# Editing a nanobody against ribosomal protein uL18

A phenylalanine ring stands out from a strand of the target, large ribosomal subunit protein uL18 from Gammaproteobacteria, at a site made mostly of strands and loops. The binder is a nanobody of 122 residues. Every interface here is a computer model, and every effect on binding is predicted from such models, not measured.

Target sequence: MKHSSARERKVKKVRHRIAELGSLRLTVFRTPRHIYAQLFTADGSKVLTSASSVEKDVRKEIAAETSSGKINIAQKVGALLADRAKTLGIDRVAFDRSGYKFHGRVKALAEAVRENGVQC

Starting nanobody: DVQLVESGGGSVQAGGSLRLSCAASGRTSSIVVFAWFRQAPGKEREFVVAIERSEGDASYADSVKGRFTISVDNAKDTVYLQMNSLKPEDTAVYYCAALARLRTERLFFPYWGLGTQVTVSS

Computed backbone of the complex, before any changes:
């Protein structure tokens, strides 16, 4: 006989809520120095996780490098967002360019998300 | 929560100017980025400009560089978009957006206004 643990029930509840809300959306805001990525529900009512270049750990990592371009920063933010999404049991998102063209930092972020195991 | 109210839209002839305002209220100290987007009928929403509130750094879409200027009055929690040398292609509903930090450092939530119509006639 198979028993459900509290951890297993919590994971199932999260997956059920995601299925009810439709495709999760990955959005981006970009300023000259920073890039912000958010993962939220299809209706936009709730942010599930995010990543940005303003975070202390990201800033420390960038400061420790001899040279760090804006593309490299976008890649780091994308990889971090993907890691956080996977921790929540999310492996697929719909990328919303948020009105930006798909190139440069926006493209680099999206590709880093894919390379780190989240389909988008 | 954050509320955004746009104003200043209207009709002008090509070559004219308009100034849009967006007044933020609510948890405005949490706002880190203000932005303007626009949507013409039958088109996707298009990025216009974003400004980082703390540094004043702004990034413009290529189609508006040199014609549009964003500014922030932090005392009034209000962002402005000065639009000069307007073209019929600038006709759209203009939306104010604000990226606000939630209670945790790494969660940000985008708030949107309801938009203001800008019409540029030839």
């Amino acid at each position: 006989m198979k028993h459900s643990s509290a951890r297993e029930r919590k994971v199932k509840k999260v997956r059920h809520r995601i299925a009810e809300l439709g495709s999760l959306r990955l959005t981006v805001f970009r300023t000259p120095r920073h890039i912000y990525a958010q993962l939220f529900t299809a209706d936009g009512s709730k942010v599930l996780t995010s990543a940005s270049s303003v975070e202390k750990d990201v800033r420390k990592e960038i400061a420790a490098e001899t040279s760090s371009g804006k593309i490299n920063i976008a890649q780091k933010v994308g990889a971090l967002l993907a890691d956080r999404a996977k921790t929540l049991g999310i492996d697929r998102v719909a990328f919303d360019r948020s009105g930006y063209k798909f190139h440069g930092r926006v493209k680099a972020l999206a590709e880093a998300v894919r390379e780190n195991g989240v389909q988008c | 929560d954050v509320q955004l109210v746009e104003s200043g839209g209207g009709s002008v002839q090509a070559g004219g100017s308009l100034r849009l305002s967006c007044a933020a209220s609510g948890r405005t100290s949490s706002i880190v980025v203000f932005a303007w987007f626009r949507q013409a009928p039958g088109k996707e929403r298009e990025f216009v400009v974003a400004i980082e509130r703390s540094e004043g750094d702004a990034s413009y879409a290529d189609s508006v560089k040199g014609r549009f200027t964003i500014s922030v009055d932090n005392a009034k929690d209000t962002v402005y978009l000065q639009m000069n040398s307007l073209k019929p292609e600038d006709t759209a509903v203009y939306y104010c957006a604000a990226l606000a930090r939630l209670r945790t450092e790494r969660l940000f939530f985008p708030y949107w206004g309801l938009g203001t119509q800008v019409t540029v006639s030839s």

Numbering runs sequentially along each chain, not by an antibody scheme. The nanobody's CDR3 loop covers that phenylalanine, the target's F29, while CDR2 meets the target's T31 to R33 and the framework rests near its G99 and Y100. Each round edits the running best and is compared with it.

## Round 1: V33A and D57Q

In CDR1, V33 lies against the target's T31 and Y36. In CDR2, D57 touches the target's P32 and forms a salt bridge with its R33. What comes of trimming one and neutralizing the other?

The pair is predicted to be strongly advantageous and becomes the running best. A33 only grazes the target, and Q57 rests on P32 and R33 without the salt bridge. The binder's F37 gains the target's G99 and Y100, and its E52 gains P32, while its V32 and A97 lose contact. A smaller residue 33 may let the surfaces settle differently, though neither edit is tested alone.

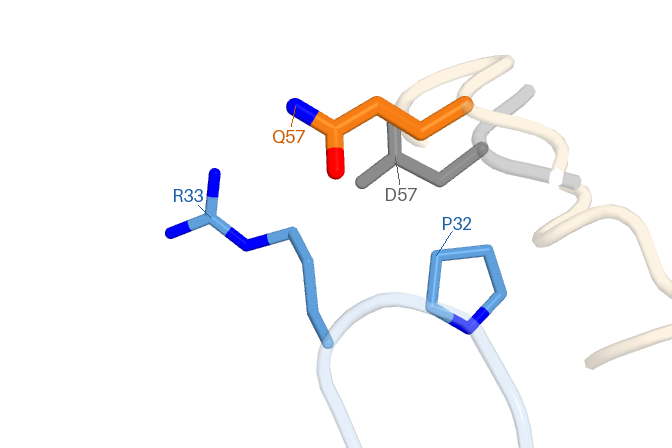
D57Q beside the target's P32 and R33, with the old side chain gray, the new one orange and the target's residues blue. Each close-up shows one of several predicted models, with close polar atoms joined by dashes; a bond that most other predictions lack is treated as absent in the text.

## Round 2: E52K and F109Y

E52, in CDR2, hydrogen-bonds to the target's T31 and to the backbone of its R33 and H34. F109, in CDR3, sits on the target's F40 and V47. How do a reversed charge and an added hydroxyl fare?

They are predicted to be severely damaging, and no reliable bound arrangement emerges. Lysine cannot accept hydrogen bonds as a carboxylate does, which makes E52K a plausible cause.

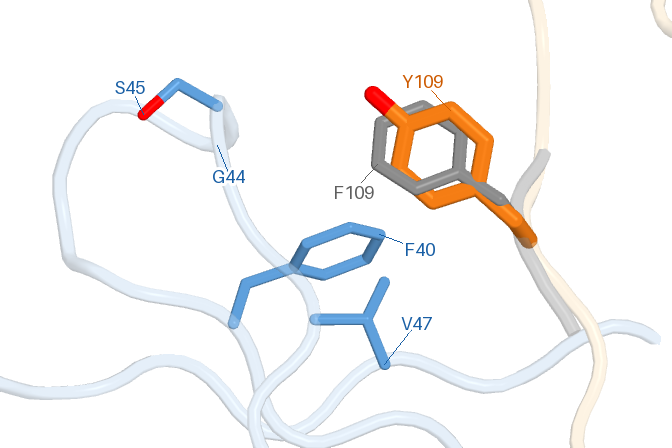
F109Y, laid onto the earlier pose, with the target's F40, G44, S45 and V47.

## Round 3: V32I, A97Y and R106K

The binder's V32, in CDR1, brushes the target's Y36, and A97, in CDR3, brushes its F29. R106, also in CDR3, makes a backbone hydrogen bond to the target's S50, near the like charge of its R84. Do two larger side chains and a conservative swap help?

The set is predicted to be damaging. I32 and Y97 press more fully on their partners, and K106 keeps both the bond and the nearby charge. However, the binder's P110 leaves F29, and Q57 leaves the target's R33. The added bulk may displace useful neighbors.

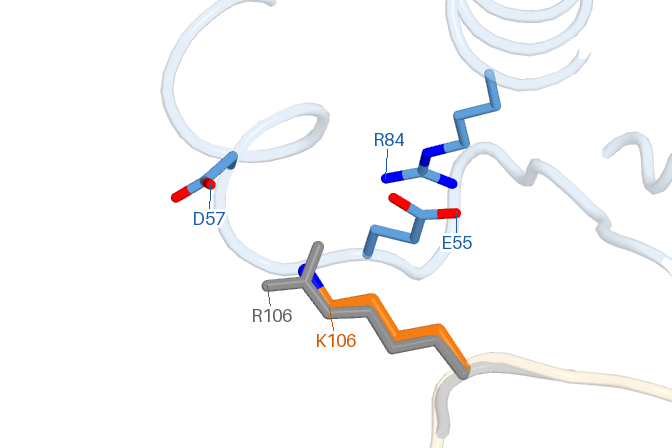
R106K with the target's E55, D57 and R84.

## Round 4: E52R, L107M and P110S

E52 holds the target's T31 to H34 turn. In CDR3, L107 touches the target's T49, and P110 its F29 and F40. Can arginine, methionine and serine take over?

The change is predicted to be highly damaging, leaving the models without a dependable docking. Another cation at 52 may clash electrostatically with the target's R33, although losing proline could also loosen CDR3.

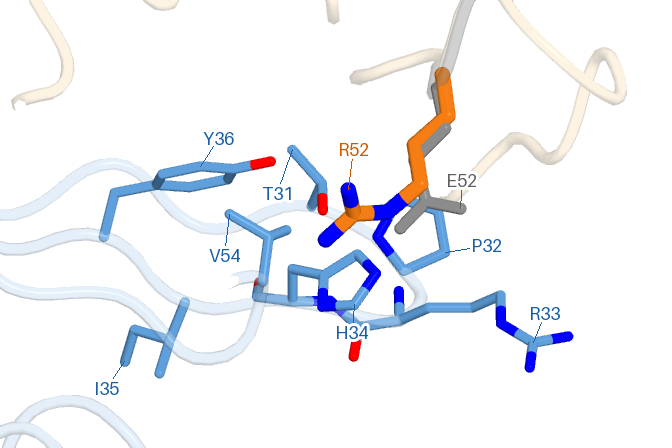
E52R, laid onto the earlier pose, with the target's T31 to Y36 and V54.

## Round 5: E52Q, A58G and F109Q

E52 bonds to the target's turn, A58 in CDR2 skims the target's P32, and F109 covers its F40 and V47. What happens with two glutamines and a glycine?

This combination is predicted to be very damaging. Q52 hydrogen-bonds to the target's T31 and Y36 but lacks the bonds to the turn's backbone. G58 still skims P32, Q109 keeps only V47, and the binder's Q57 loses its contacts. Glutamate's shape without its charge may be insufficient, though the loss of F40 could also matter.

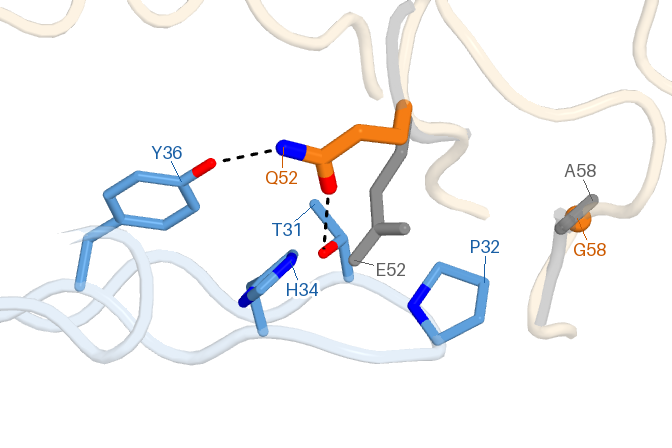
E52Q and A58G, the old binder laid onto the new pose, with the target's T31, P32, H34 and Y36.

## Round 6: S59F, L99W and F108Y

S59, in CDR2, touches the target's P32. In CDR3, L99 lies on the target's F29 and Y36, and F108 on its Y36 and V54. Is there room for larger aromatics?

Together they are predicted to be severely damaging, and no convincing complex forms. Crowding is a reasonable guess, since all three grow where contact already exists.

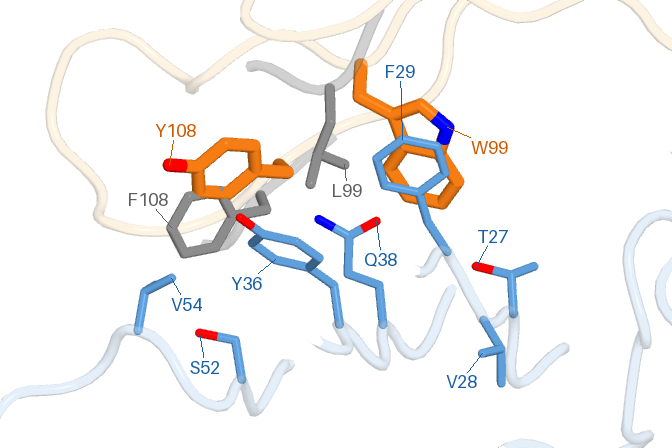
F108Y and L99W with the target's T27 to F29, Y36, Q38, S52 and V54.

## Round 7: L99Y, F108W and F109W

These CDR3 residues cover the target's F29, Y36, V54, F40 and V47 between them. Does a hydrophobic surface reward bigger rings?

The trio is predicted to be heavily damaging, with the binder's placement left uncertain. Large, rigid rings may not fit together against these strands, however suitable their chemistry.

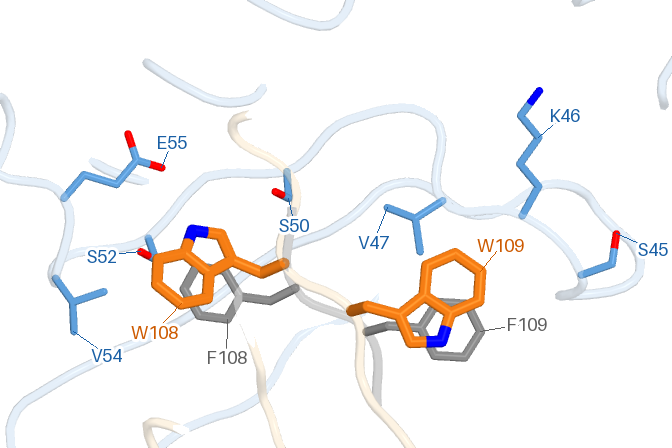
F108W and F109W with the target's S45 to V47, S50, S52, V54 and E55.

## Round 8: A33L, E52Q and F109K

The binder's A33 grazes the target's F29 and T31, E52 grips the turn, and F109 rests on the target's F40 and V47. Where do leucine, glutamine and lysine lead?

The result is predicted to be strongly damaging, and the binder shifts. L33 reaches F29, and K109 keeps F40 and V47 while bonding to the target's S45 backbone. But Q52 has no lasting contact, and the framework's E44 loses its salt bridge to the target's R97. Losses elsewhere probably outweigh anything lysine offers.

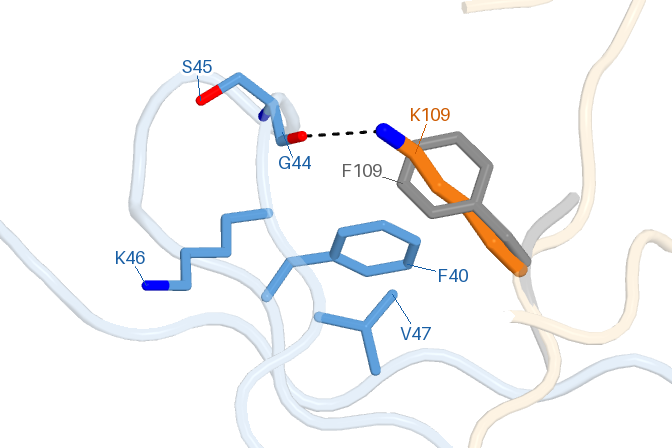
F109K with the target's F40 and G44 to V47.

## Round 9: E55W, S59F and P110I

The binder's E55, in CDR2, forms a salt bridge with the target's R33. S59 touches the target's P32, and P110 its F29 and F40. Can hydrophobic bulk serve instead?

These edits are predicted to be very damaging, and no trustworthy interface appears. Losing the salt bridge while crowding P32 could explain it.

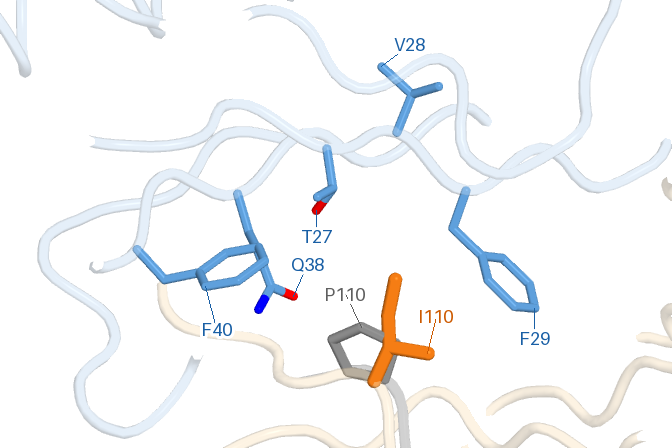
P110I with the target's T27 to F29, Q38 and F40.

## Round 10: E52I, R106G and F109L

E52 bonds to the target's turn, R106 to its S50, and F109 lies on its F40 and V47. What if all three become nonpolar?

The variant finds no settled position, and the edits are predicted to be severely damaging. Isoleucine cannot make glutamate's hydrogen bonds, and glycine may leave CDR3 too flexible.

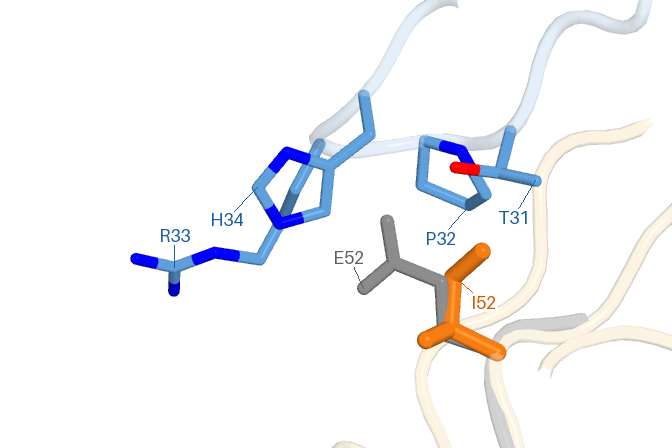
E52I, laid onto the earlier pose, with the target's T31 to H34.

## Round 11: A33S, E52V and S59A

The binder's A33 is just within reach of the target's F29 and T31, E52 bonds to the turn, and S59 meets the target's P32. Are small replacements accepted?

They too are predicted to be highly damaging, with no credible docking. Since the other two edits are modest, suspicion falls mainly on the lost carboxylate at 52.

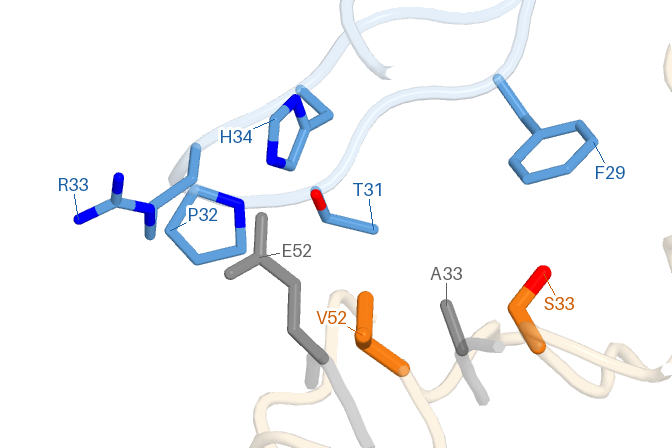
E52V and A33S with the target's F29 and T31 to H34.

## Round 12: A50I, L99F and F109V

A50, in CDR2, lightly touches the target's R30 to P32. L99 sits on the target's F29 and Y36, and F109 on its F40 and V47. Does redistributing hydrophobic volume pay?

The reshuffle is predicted to be strongly damaging, and the models settle on no clear complex. Every aromatic tried at 99 shares this outcome, suggesting a space suited to leucine, though other edits always accompany them.

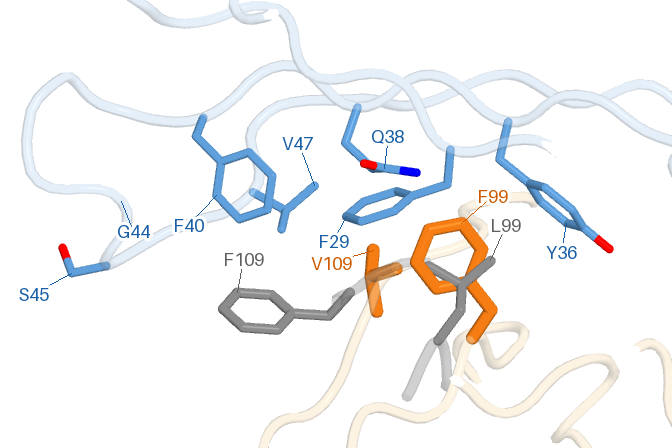
L99F and F109V with the target's F29, Y36, Q38, F40, G44, S45 and V47.

## Round 13: E52Q, F108Y and F109I

E52 holds the target's turn, F108 covers its Y36 and V54, and F109 its F40 and V47. How do three fairly conservative edits do?

They are predicted to be severely damaging, with no reliable binding mode. The missing charge at 52 is again a candidate, but the CDR3 edits cannot be cleared.

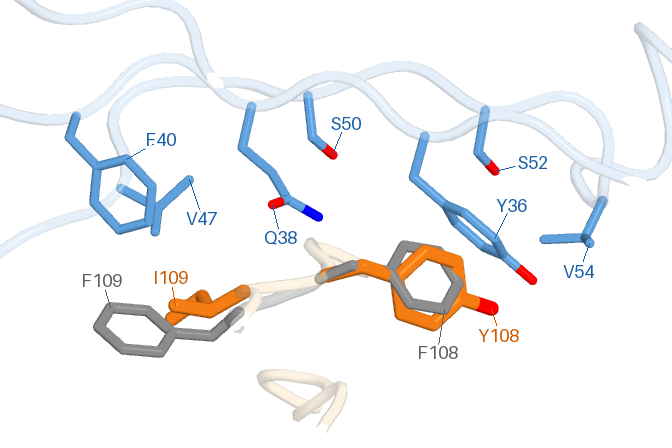
F108Y and F109I with the target's Y36, Q38, F40, V47, S50, S52 and V54.

## Round 14: Q57V, F109R and P110T

The binder's Q57 rests on the target's P32 and R33, F109 on its F40 and V47, and P110 on its F29 and F40. What follows when CDR2 gains a valine and CDR3 turns more polar?

The set is predicted to be advantageous, and all three edits enter the running best. V57 keeps P32. R109 still lies on F40 and V47 and also hydrogen-bonds to the backbone of the target's G44 and S45. T110 keeps F29 and bonds to the target's Q38 through both backbone and side chain. The binder's L102 also gains V47, and F108 a backbone bond to the target's S50.

The likely benefit is hydrogen bonding added while most packing survives. Lysine makes similar contacts in round 8, but there E52 is missing and residue 33 is larger.

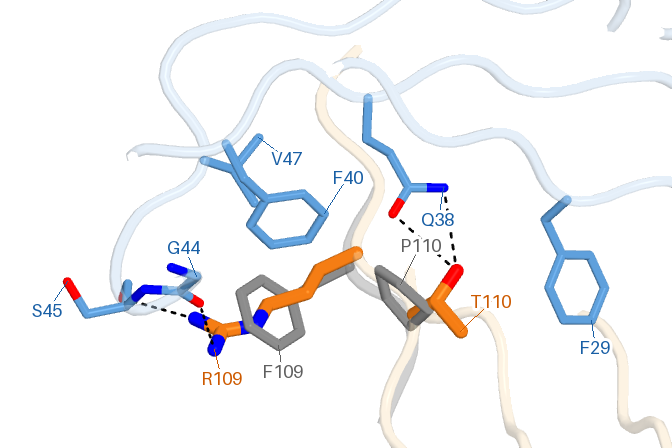
F109R and P110T with the target's F29, Q38, F40, G44, S45 and V47.

## Round 15: L102T, L107M and F108L

In CDR3, L102 touches the target's V47, L107 its T49 and S50, and F108 its Y36, S52 and V54. Can threonine, methionine and leucine fill these places?

The exchange is predicted to be very damaging. M107 spreads across the target's V47 to S50, but T102 nearly lets go of V47, L108 loses S52 and V54, and the binder's R106 loses its bond to S50. Methionine's reach apparently cannot offset the thinner packing nearby.

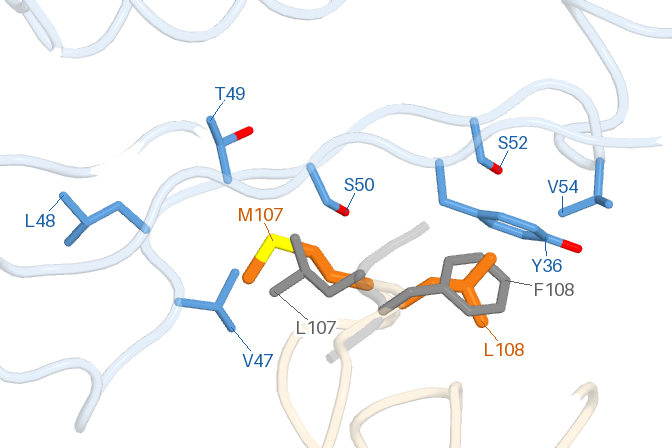
F108L and L107M with the target's Y36, V47 to S50, S52 and V54.

## Round 16: S59R and T110H

The binder's S59 touches the target's P32, while T110 lies on the target's F29 and bonds to its Q38. What do larger polar residues bring?

The pair is predicted to be strongly damaging. R59 keeps P32 but approaches the target's positively charged K70 and R105. H110 adds the target's T27 and F40 yet loses the backbone bond to Q38, and the binder's A33 and A35 leave F29. Repulsion and crowding may both contribute.

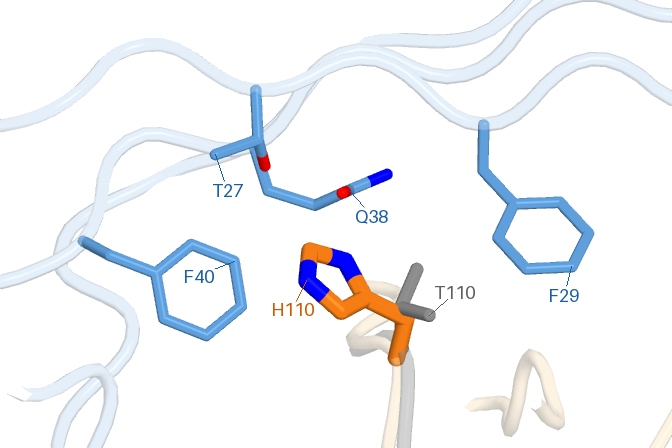
T110H with the target's T27, F29, Q38 and F40.

## The overall best

The design from round 14 is the overall best. It carries V33A, D57V, F109R and P110T, a combination predicted to be strongly advantageous over the start, and its interface is modelled with confidence.

Final nanobody: DVQLVESGGGSVQAGGSLRLSCAASGRTSSIVAFAWFRQAPGKEREFVVAIERSEGVASYADSVKGRFTISVDNAKDTVYLQMNSLKPEDTAVYYCAALARLRTERLFRTYWGLGTQVTVSS

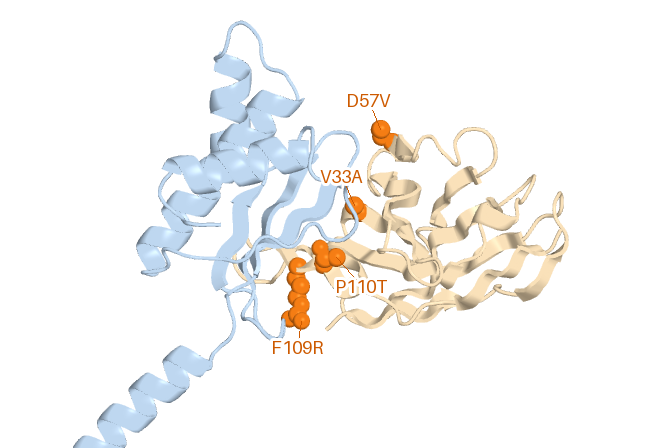
The whole final complex, with the target pale blue, the binder pale orange and side chains that differ from the start as orange spheres.

## What this target wants

At the target's T31 to H34 turn, the predictions favor glutamate at binder position 52. Every variant replacing it does far worse, though always alongside other edits. The binder's E55 supplies a salt bridge to the target's R33, while small or modest side chains at 57 and 59 rest on its P32.

Over the target's F29, Y36 and V54, the predictions favor a close fit: alanine at binder position 33, leucine at 99 and phenylalanine at 108, with leucines at 102 and 107 along the target's V47 to S50. Positions 109 and 110 appear best served by arginine and threonine, which both pack and hydrogen-bond. The framework's F37, E44 and F47 hold the target's R97 to Y100 loop throughout the final model.

The predictions argue against aromatics at 99, enlarging or shrinking the ring at 108, bulk or positive charge at 59, and trading established hydrogen bonds for extra surface contact.